Designing a minibinder for a PhiH1 repressor-like protein

How does a small helical protein grip a surface that is greasy in the middle and charged at the edges? It has to cover the nonpolar side chains while finding partners for any polar groups it takes out of water. Our example is a 71-residue minibinder against a PhiH1 repressor-like protein from Halobacteria. All structures and binding effects here are computed, not measured.

The target sequence is: MTIWDDRILEYIRAEGSGSPTELEESGYVRVSKSQISRRLRKLADHELLTHLGNGVYVITESGEEYLEGELDTGEDSAETSE

Our starting design is: SPMTVEQMAAFLERQAPIPVSKVSARTARAFYEKQARSFAARLSDEADRRRIIAITESLMRETLELIARRQ

Here is the predicted structure of the unmutated complex.
Amino acid sequence: MTIWDDRILEYIRAEGSGSPTELEESGYVRVSKSQISRRLRKLADHELLTHLGNGVYVITESGEEYLEGELDTGEDSAETSE
Amino acid sequence: SPMTVEQMAAFLERQAPIPVSKVSARTARAFYEKQARSFAARLSDEADRRRIIAITESLMRETLELIARRQ
């Protein structure tokens, strides 16, 4: 995970979906479209996003839980199956 | 060049159905509402705008029902 991954997840959750072109144009991340595309694929490989086709991604429940865990700053409370 | 209603519908239908085992109802709704606004804004004909909105709402309803049934 890079610092841009959290930004990408936040953008996509807030907007409902995202693509490399959309993220590049948003100014929300300061990396190239090709790097955004690589990060989107990596986030989907980790199941934090899911790819719907033609470069369009949406956030998964796991991705939402990841972001909630960051907000809580708690010790894994957002993901735990405790 | 501008997409036609048919191309927009094909785009929405060609995407694999939102993976209902992985995506919340909130995310599915936000996705389809965003797509409806984006596609409608790109169409000049009112009948076409109404048509793409109706198609998107039908897909959204089906998806939300599938998500509800997984619980």

The target presents Thr50, Leu52, Val58 and Ile59 on its strands, with Arg13, Glu22, Glu61 and Glu64 on nearby helices. The binder meets them mainly with its first two helices and the loop between. We compare each mutant with the current lead, initially the starting design.

1. In the Arg14Val/Ile18Asn/Lys22Arg/Arg70Ile mutant, predicted recognition of the target is far poorer. In the lead, Ile18 rests on target Leu52, Lys22 contacts target Thr60 and Glu61, and Arg70 pairs with that glutamate; Arg14 has no steady partner. The mutant cannot be placed reliably, and we cannot single out one mutation.

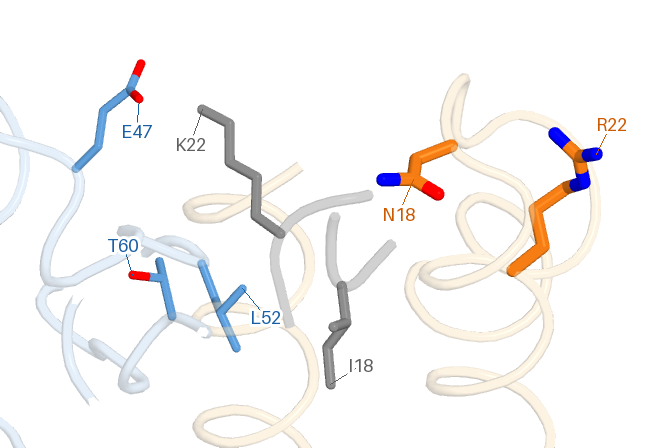
Lys22Arg and Ile18Asn are overlaid on the earlier pose near target Glu47, Leu52 and Thr60, with old side chains gray, new ones orange and target residues blue. Throughout, dashed lines are the polar contacts of just the one model drawn; some don't hold up in repeat predictions, and the text doesn't count them.

2. Our calculations indicate that Lys34His disfavors complex formation. The helix 2 lysine hydrogen-bonds to target Ser17, including its backbone, and forms a salt bridge with Glu22. Histidine instead hydrogen-bonds to Glu22 and the Glu15 backbone. Being shorter and mostly uncharged, it probably suits this acidic edge less well.

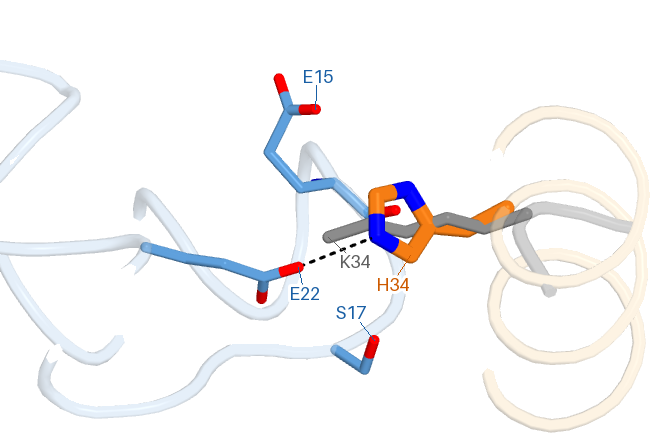
Lys34His is shown with target Glu15, Ser17 and Glu22.

3. For Ser24His, the predicted outcome is a large loss of affinity. The loop serine sits against target Glu61 and hydrogen-bonds to Glu64. No dependable complex emerges with histidine, perhaps because a ring cannot fit where the small hydroxyl does.

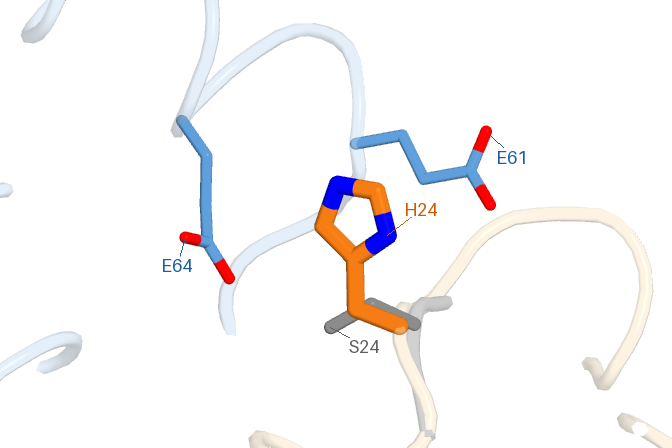
Ser24His is shown with target Glu61 and Glu64.

4. The Pro19Asn mutant is expected to bind far less avidly than the current lead. Proline, in helix 1, lies against target Thr50, whereas the mutant's placement is uncertain. A polar amide may be a poor match beside the target's nonpolar patch.

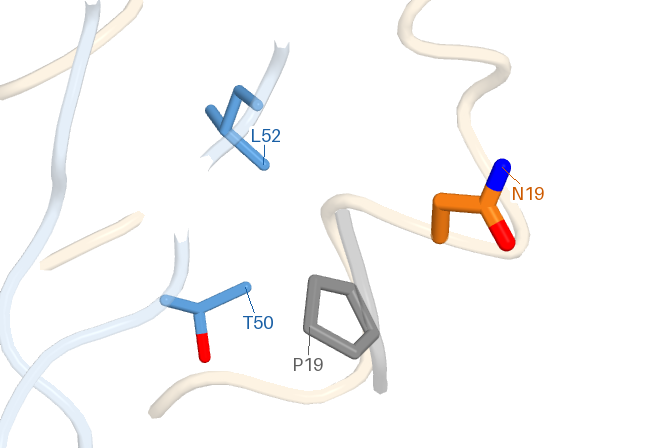
Pro19Asn appears beside target Thr50 and Leu52.

5. Versus the current lead, Arg42Gln is predicted to bind better, and we carry it forward. Neither side chain at this helix 2 position steadily touches the target. Elsewhere, binder Thr27 gains a hydrogen bond to the target's Ile59 backbone, while binder Phe11 and Lys22 lose some packing. These shifts do not clearly explain the gain.

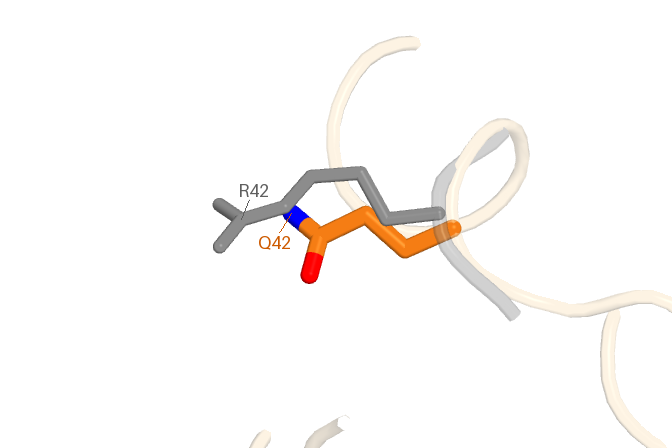
Arg42Gln is shown with no target residue near enough to draw.

6. Ala16Ile/Val23Glu/Phe31Tyr/Lys34Leu is classed by computation as strongly affinity-reducing. In the lead, Ala16 and Phe31 both cover target Leu52, Val23 grazes target Val58 and Glu61, and Lys34 pairs with target Glu22. The mutant has no trustworthy bound arrangement. Crowding, an acid near Glu61 and the missing lysine charge are all plausible causes.

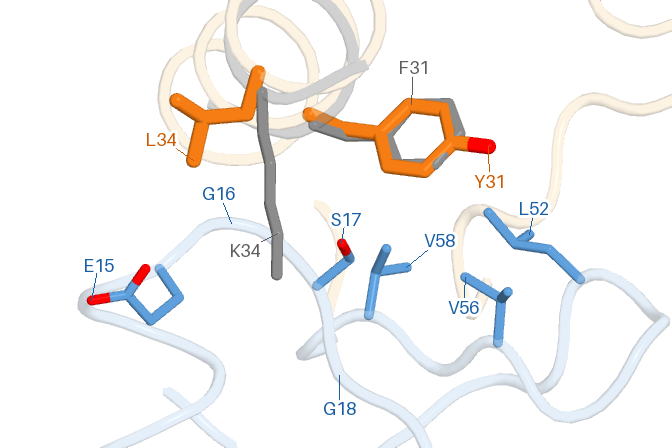
Lys34Leu and Phe31Tyr are overlaid on the earlier pose near target Ser17, Leu52 and Val58.

7. In the Thr27Tyr mutant, modelled recognition is far poorer. This helix 2 threonine nestles against target Val58 and Ile59, hydrogen-bonding to Glu64 and the Ile59 backbone. Tyrosine yields no convincing complex, and is probably too large to do the same job.

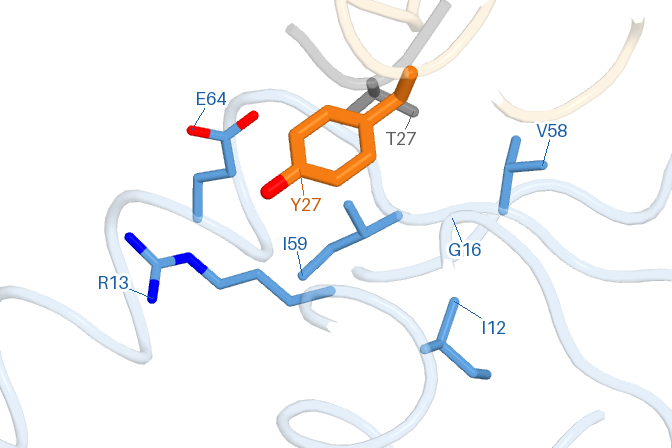
Thr27Tyr is shown with target Val58, Ile59 and Glu64.

8. Our calculations indicate that Phe11Tyr/Gln15Asn/Lys22Arg/Ala30Arg strongly disfavors complex formation. Yet Asn15 still meets target Leu52, Arg22 keeps the backbone hydrogen bond to target Glu61, and binder positions 11 and 30 still only brush the surface. Binder Pro19 comes off target Thr50, but the contacts hardly account for so large a drop.

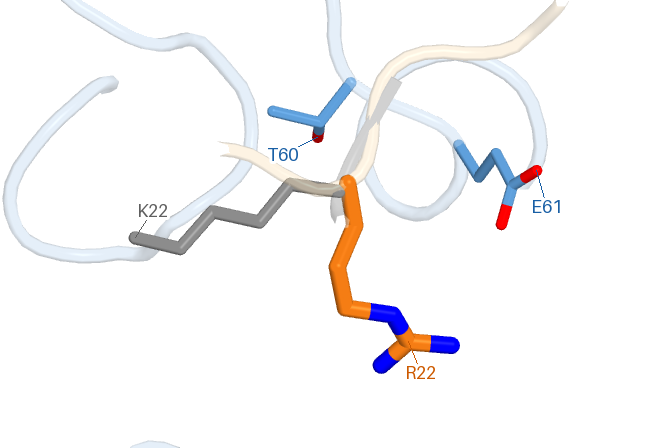
Lys22Arg appears beside target Thr60 and Glu61.

9. For Phe11Arg/Phe31Val/Lys34Leu/Arg70Lys, the predicted outcome is a large loss of affinity. The mutations put a charge near target Asn54, shrink the cover over Leu52 and Val58, remove Glu22's partner and alter Glu61's. Without a reliable structure, we cannot apportion the damage.

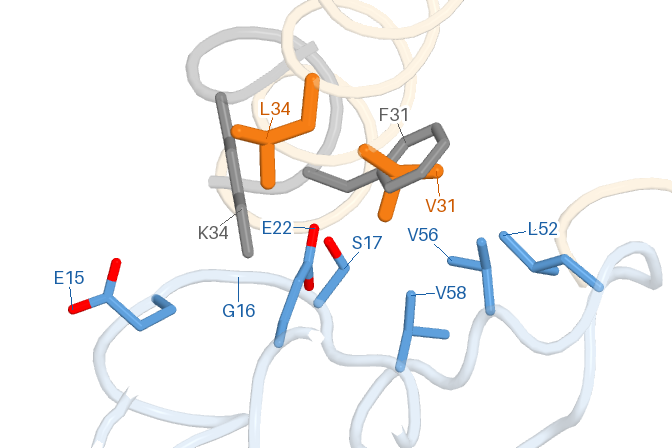
Phe31Val and Lys34Leu are shown with target Ser17, Glu22, Leu52 and Val58.

10. The Phe11Gln/Ala16Trp/Val23His/Lys34Arg mutant is expected to bind far less avidly than the current lead. Its position on the target is unresolved. Rings replace the small Ala16 and Val23, which face the target's strands, so crowding is a reasonable guess. Keeping a positive charge at binder position 34 does not rescue the combination.

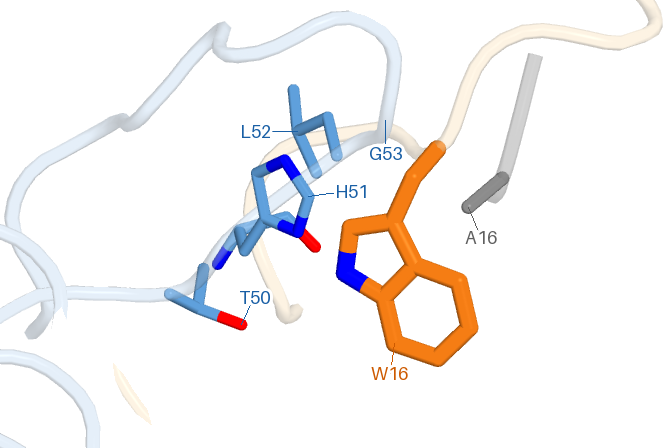
Ala16Trp is overlaid on the earlier pose near target Thr50, His51, Leu52 and Gly53.

11. Versus the current lead, Phe11Leu/Arg26Glu/Thr27Gln/Ser58Ala is predicted to bind far worse. The lead's Arg26 and Thr27 both engage target Glu64, while Phe11 makes only glancing contact and Ser58, in helix 3, has no steady partner. No clear binding mode emerges, but disturbing both partners of Glu64 may be costly.

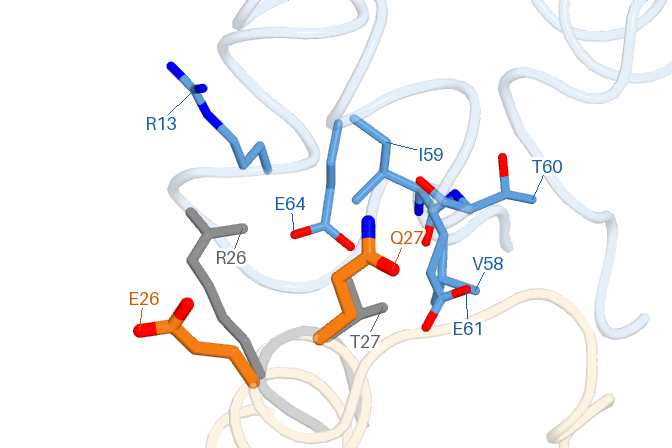
Thr27Gln and Arg26Glu are overlaid on the earlier pose near target Arg13, Ile59 and Glu64.

12. Ala30Arg is classed by computation as roughly affinity-neutral, so the lead stays. The helix 2 alanine skims target Glu15 and Gly16; arginine also reaches Arg13 and Ala14, but just as lightly. Binder Thr27 loses its bond to the target's Ile59 backbone at little apparent cost. Ala30Arg alone therefore does not explain mutant 8.

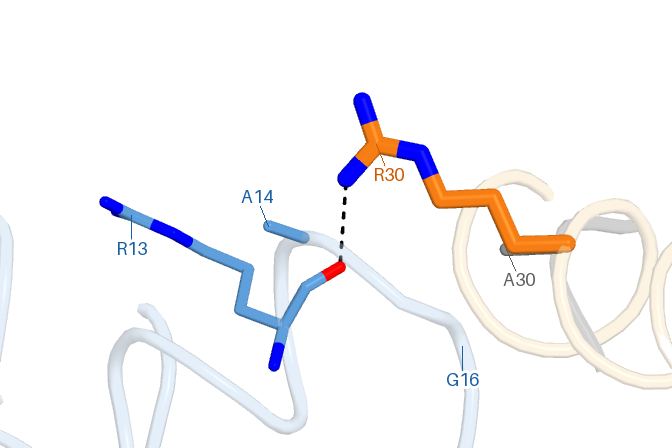
Ala30Arg is shown with target Arg13, Ala14 and Gly16.

13. In the Arg26Glu mutant, predicted recognition is far poorer. The helix 2 arginine lies against target Arg13, despite their like charges, and forms a salt bridge with Glu64. Glutamate holds neither contact, and binder Thr27 loses its bond to target Ile59. The acidic neighbor seems to matter more here than the basic one.

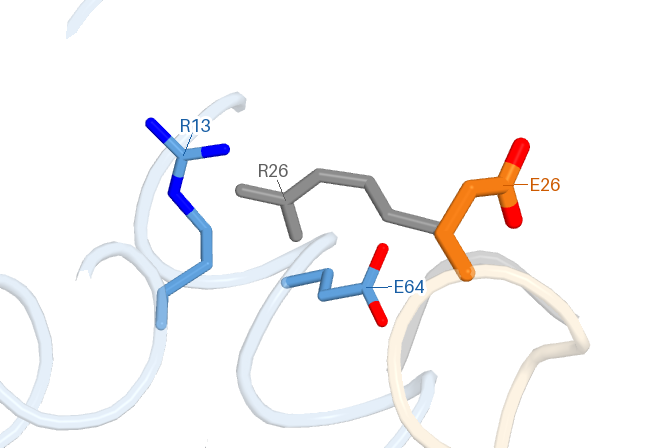
Arg26Glu appears beside target Arg13 and Glu64.

14. Our calculations indicate that Val23Asn/Arg26Tyr/Lys34Thr/Arg70His strongly disfavors complex formation. Besides making the loop valine polar, it replaces the binder's salt-bridge partners for target Glu64, Glu22 and Glu61. The mutant finds no secure seat, plausibly because so much complementary charge disappears together.

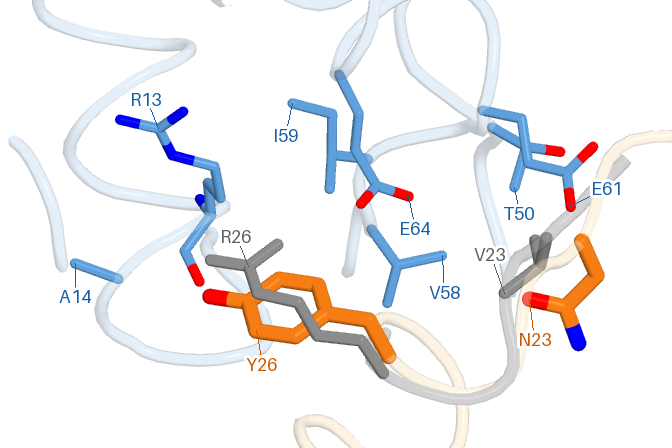
Val23Asn and Arg26Tyr are overlaid on the earlier pose near target Arg13, Val58, Glu61 and Glu64.

15. For Gln7Glu/Gln15Trp/Pro19Leu/Ala30Arg, the predicted outcome is a gain of affinity, and all four mutations enter the lead. Trp15 keeps glutamine's contact with target Leu52 and adds a hydrogen bond to its backbone. Leu19 covers target Leu52 and Val58, where proline met Thr50. Arg30 now hydrogen-bonds to the target's Arg13 backbone, and position 7 still has no steady partner. Binder Ser24 and Thr27 give up some contact. Better coverage of the nonpolar patch may drive the gain, but no single mutation can be credited.

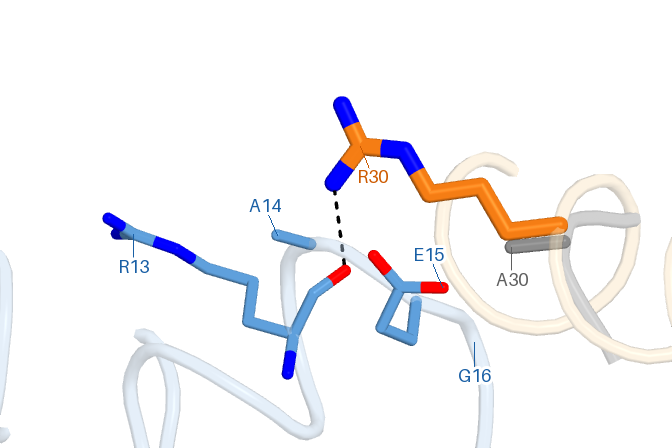
Ala30Arg is shown with target Arg13, Ala14, Glu15 and Gly16.

16. The Phe11Leu/Lys22Arg/Phe31Arg/Lys34Leu mutant is expected to bind far less avidly than the current lead. Arg31 keeps phenylalanine's neighbors and hydrogen-bonds to target Ser17, but lays a charged side chain on Leu52 and Val58. Leu34 gives up lysine's bonds to target Ser17 and Glu22. Either could hurt; Leu11 stays peripheral, and Arg22 retains its backbone bond.

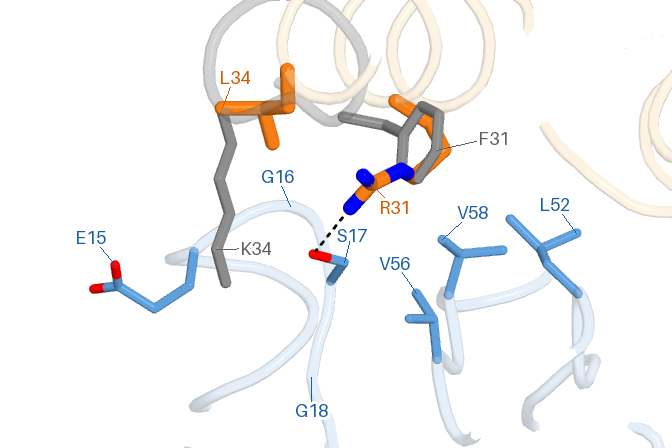
Phe31Arg and Lys34Leu are shown with target Glu15, Ser17, Leu52 and Val58.

17. Versus the current lead, Phe31Leu is predicted to bind better, and we keep it. This helix 2 leucine stays on target Leu52 and Val58 but leaves Ser17, while binder Phe11 settles onto target Leu52 and Gly53. Binder Leu19, Thr27 and Lys34 shed some contact. A more compact nonpolar side chain may let helix 1 sit more comfortably.

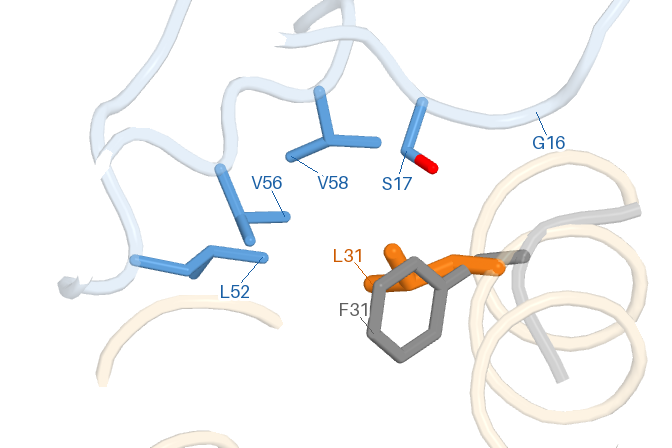
Phe31Leu appears beside target Ser17, Leu52 and Val58.

18. Ile18Gln is classed by computation as roughly affinity-neutral, and is not adopted. The helix 1 isoleucine touches target Thr50 and Leu52; glutamine keeps only Leu52, while binder Arg30 gains a hydrogen bond to the target's Ala14 backbone. Glutamine's methylene groups may supply enough of the packing.

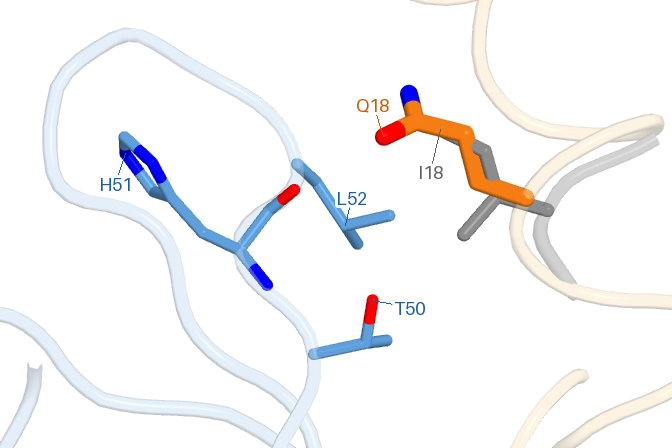
Ile18Gln is shown with target Thr50, His51 and Leu52.

The best design overall is mutant 17, which carries Gln7Glu/Gln15Trp/Pro19Leu/Ala30Arg/Phe31Leu/Arg42Gln. It is predicted to bind far better than the start, with a confidently modelled interface.

Its sequence is: SPMTVEEMAAFLERWAPILVSKVSARTARRLYEKQARSFAAQLSDEADRRRIIAITESLMRETLELIARRQ

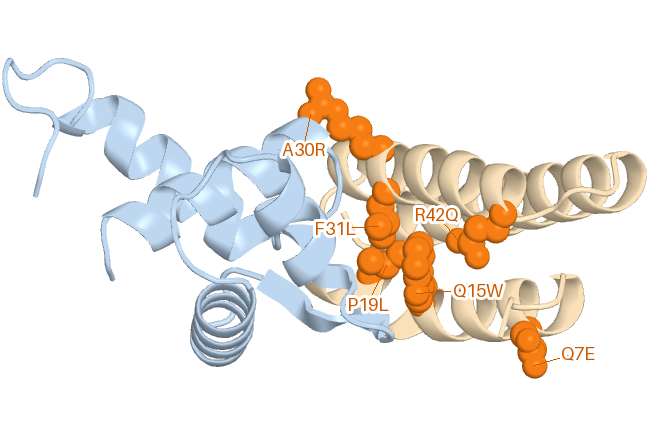
The final complex shows the target in pale blue and the binder in pale orange, with side chains that differ from the start as orange spheres.

So what does this target want? The predictions favor nonpolar cover centered on its Leu52, supplied by binder Phe11, Trp15, Ile18, Leu19 and Leu31. Leucine outperforms phenylalanine at position 31, and position 18 tolerates glutamine. Trp15 and Arg30 add hydrogen bonds to the target's backbone, though their benefit, like that of Leu19, appears only in combination.

Around that center, the predictions favor partners for the target's glutamates: the small hydroxyl side chains of Ser24 and Thr27 for Glu64, Lys34 for Glu22, and Arg70 and the Lys22 backbone for Glu61, although those last two positions are never tested alone. Away from the interface, they prefer glutamine to arginine at binder position 42, for unclear reasons. They argue against bulky rings at binder positions 24 and 27, asparagine at 19, glutamate at 26, and giving up the lysine at 34.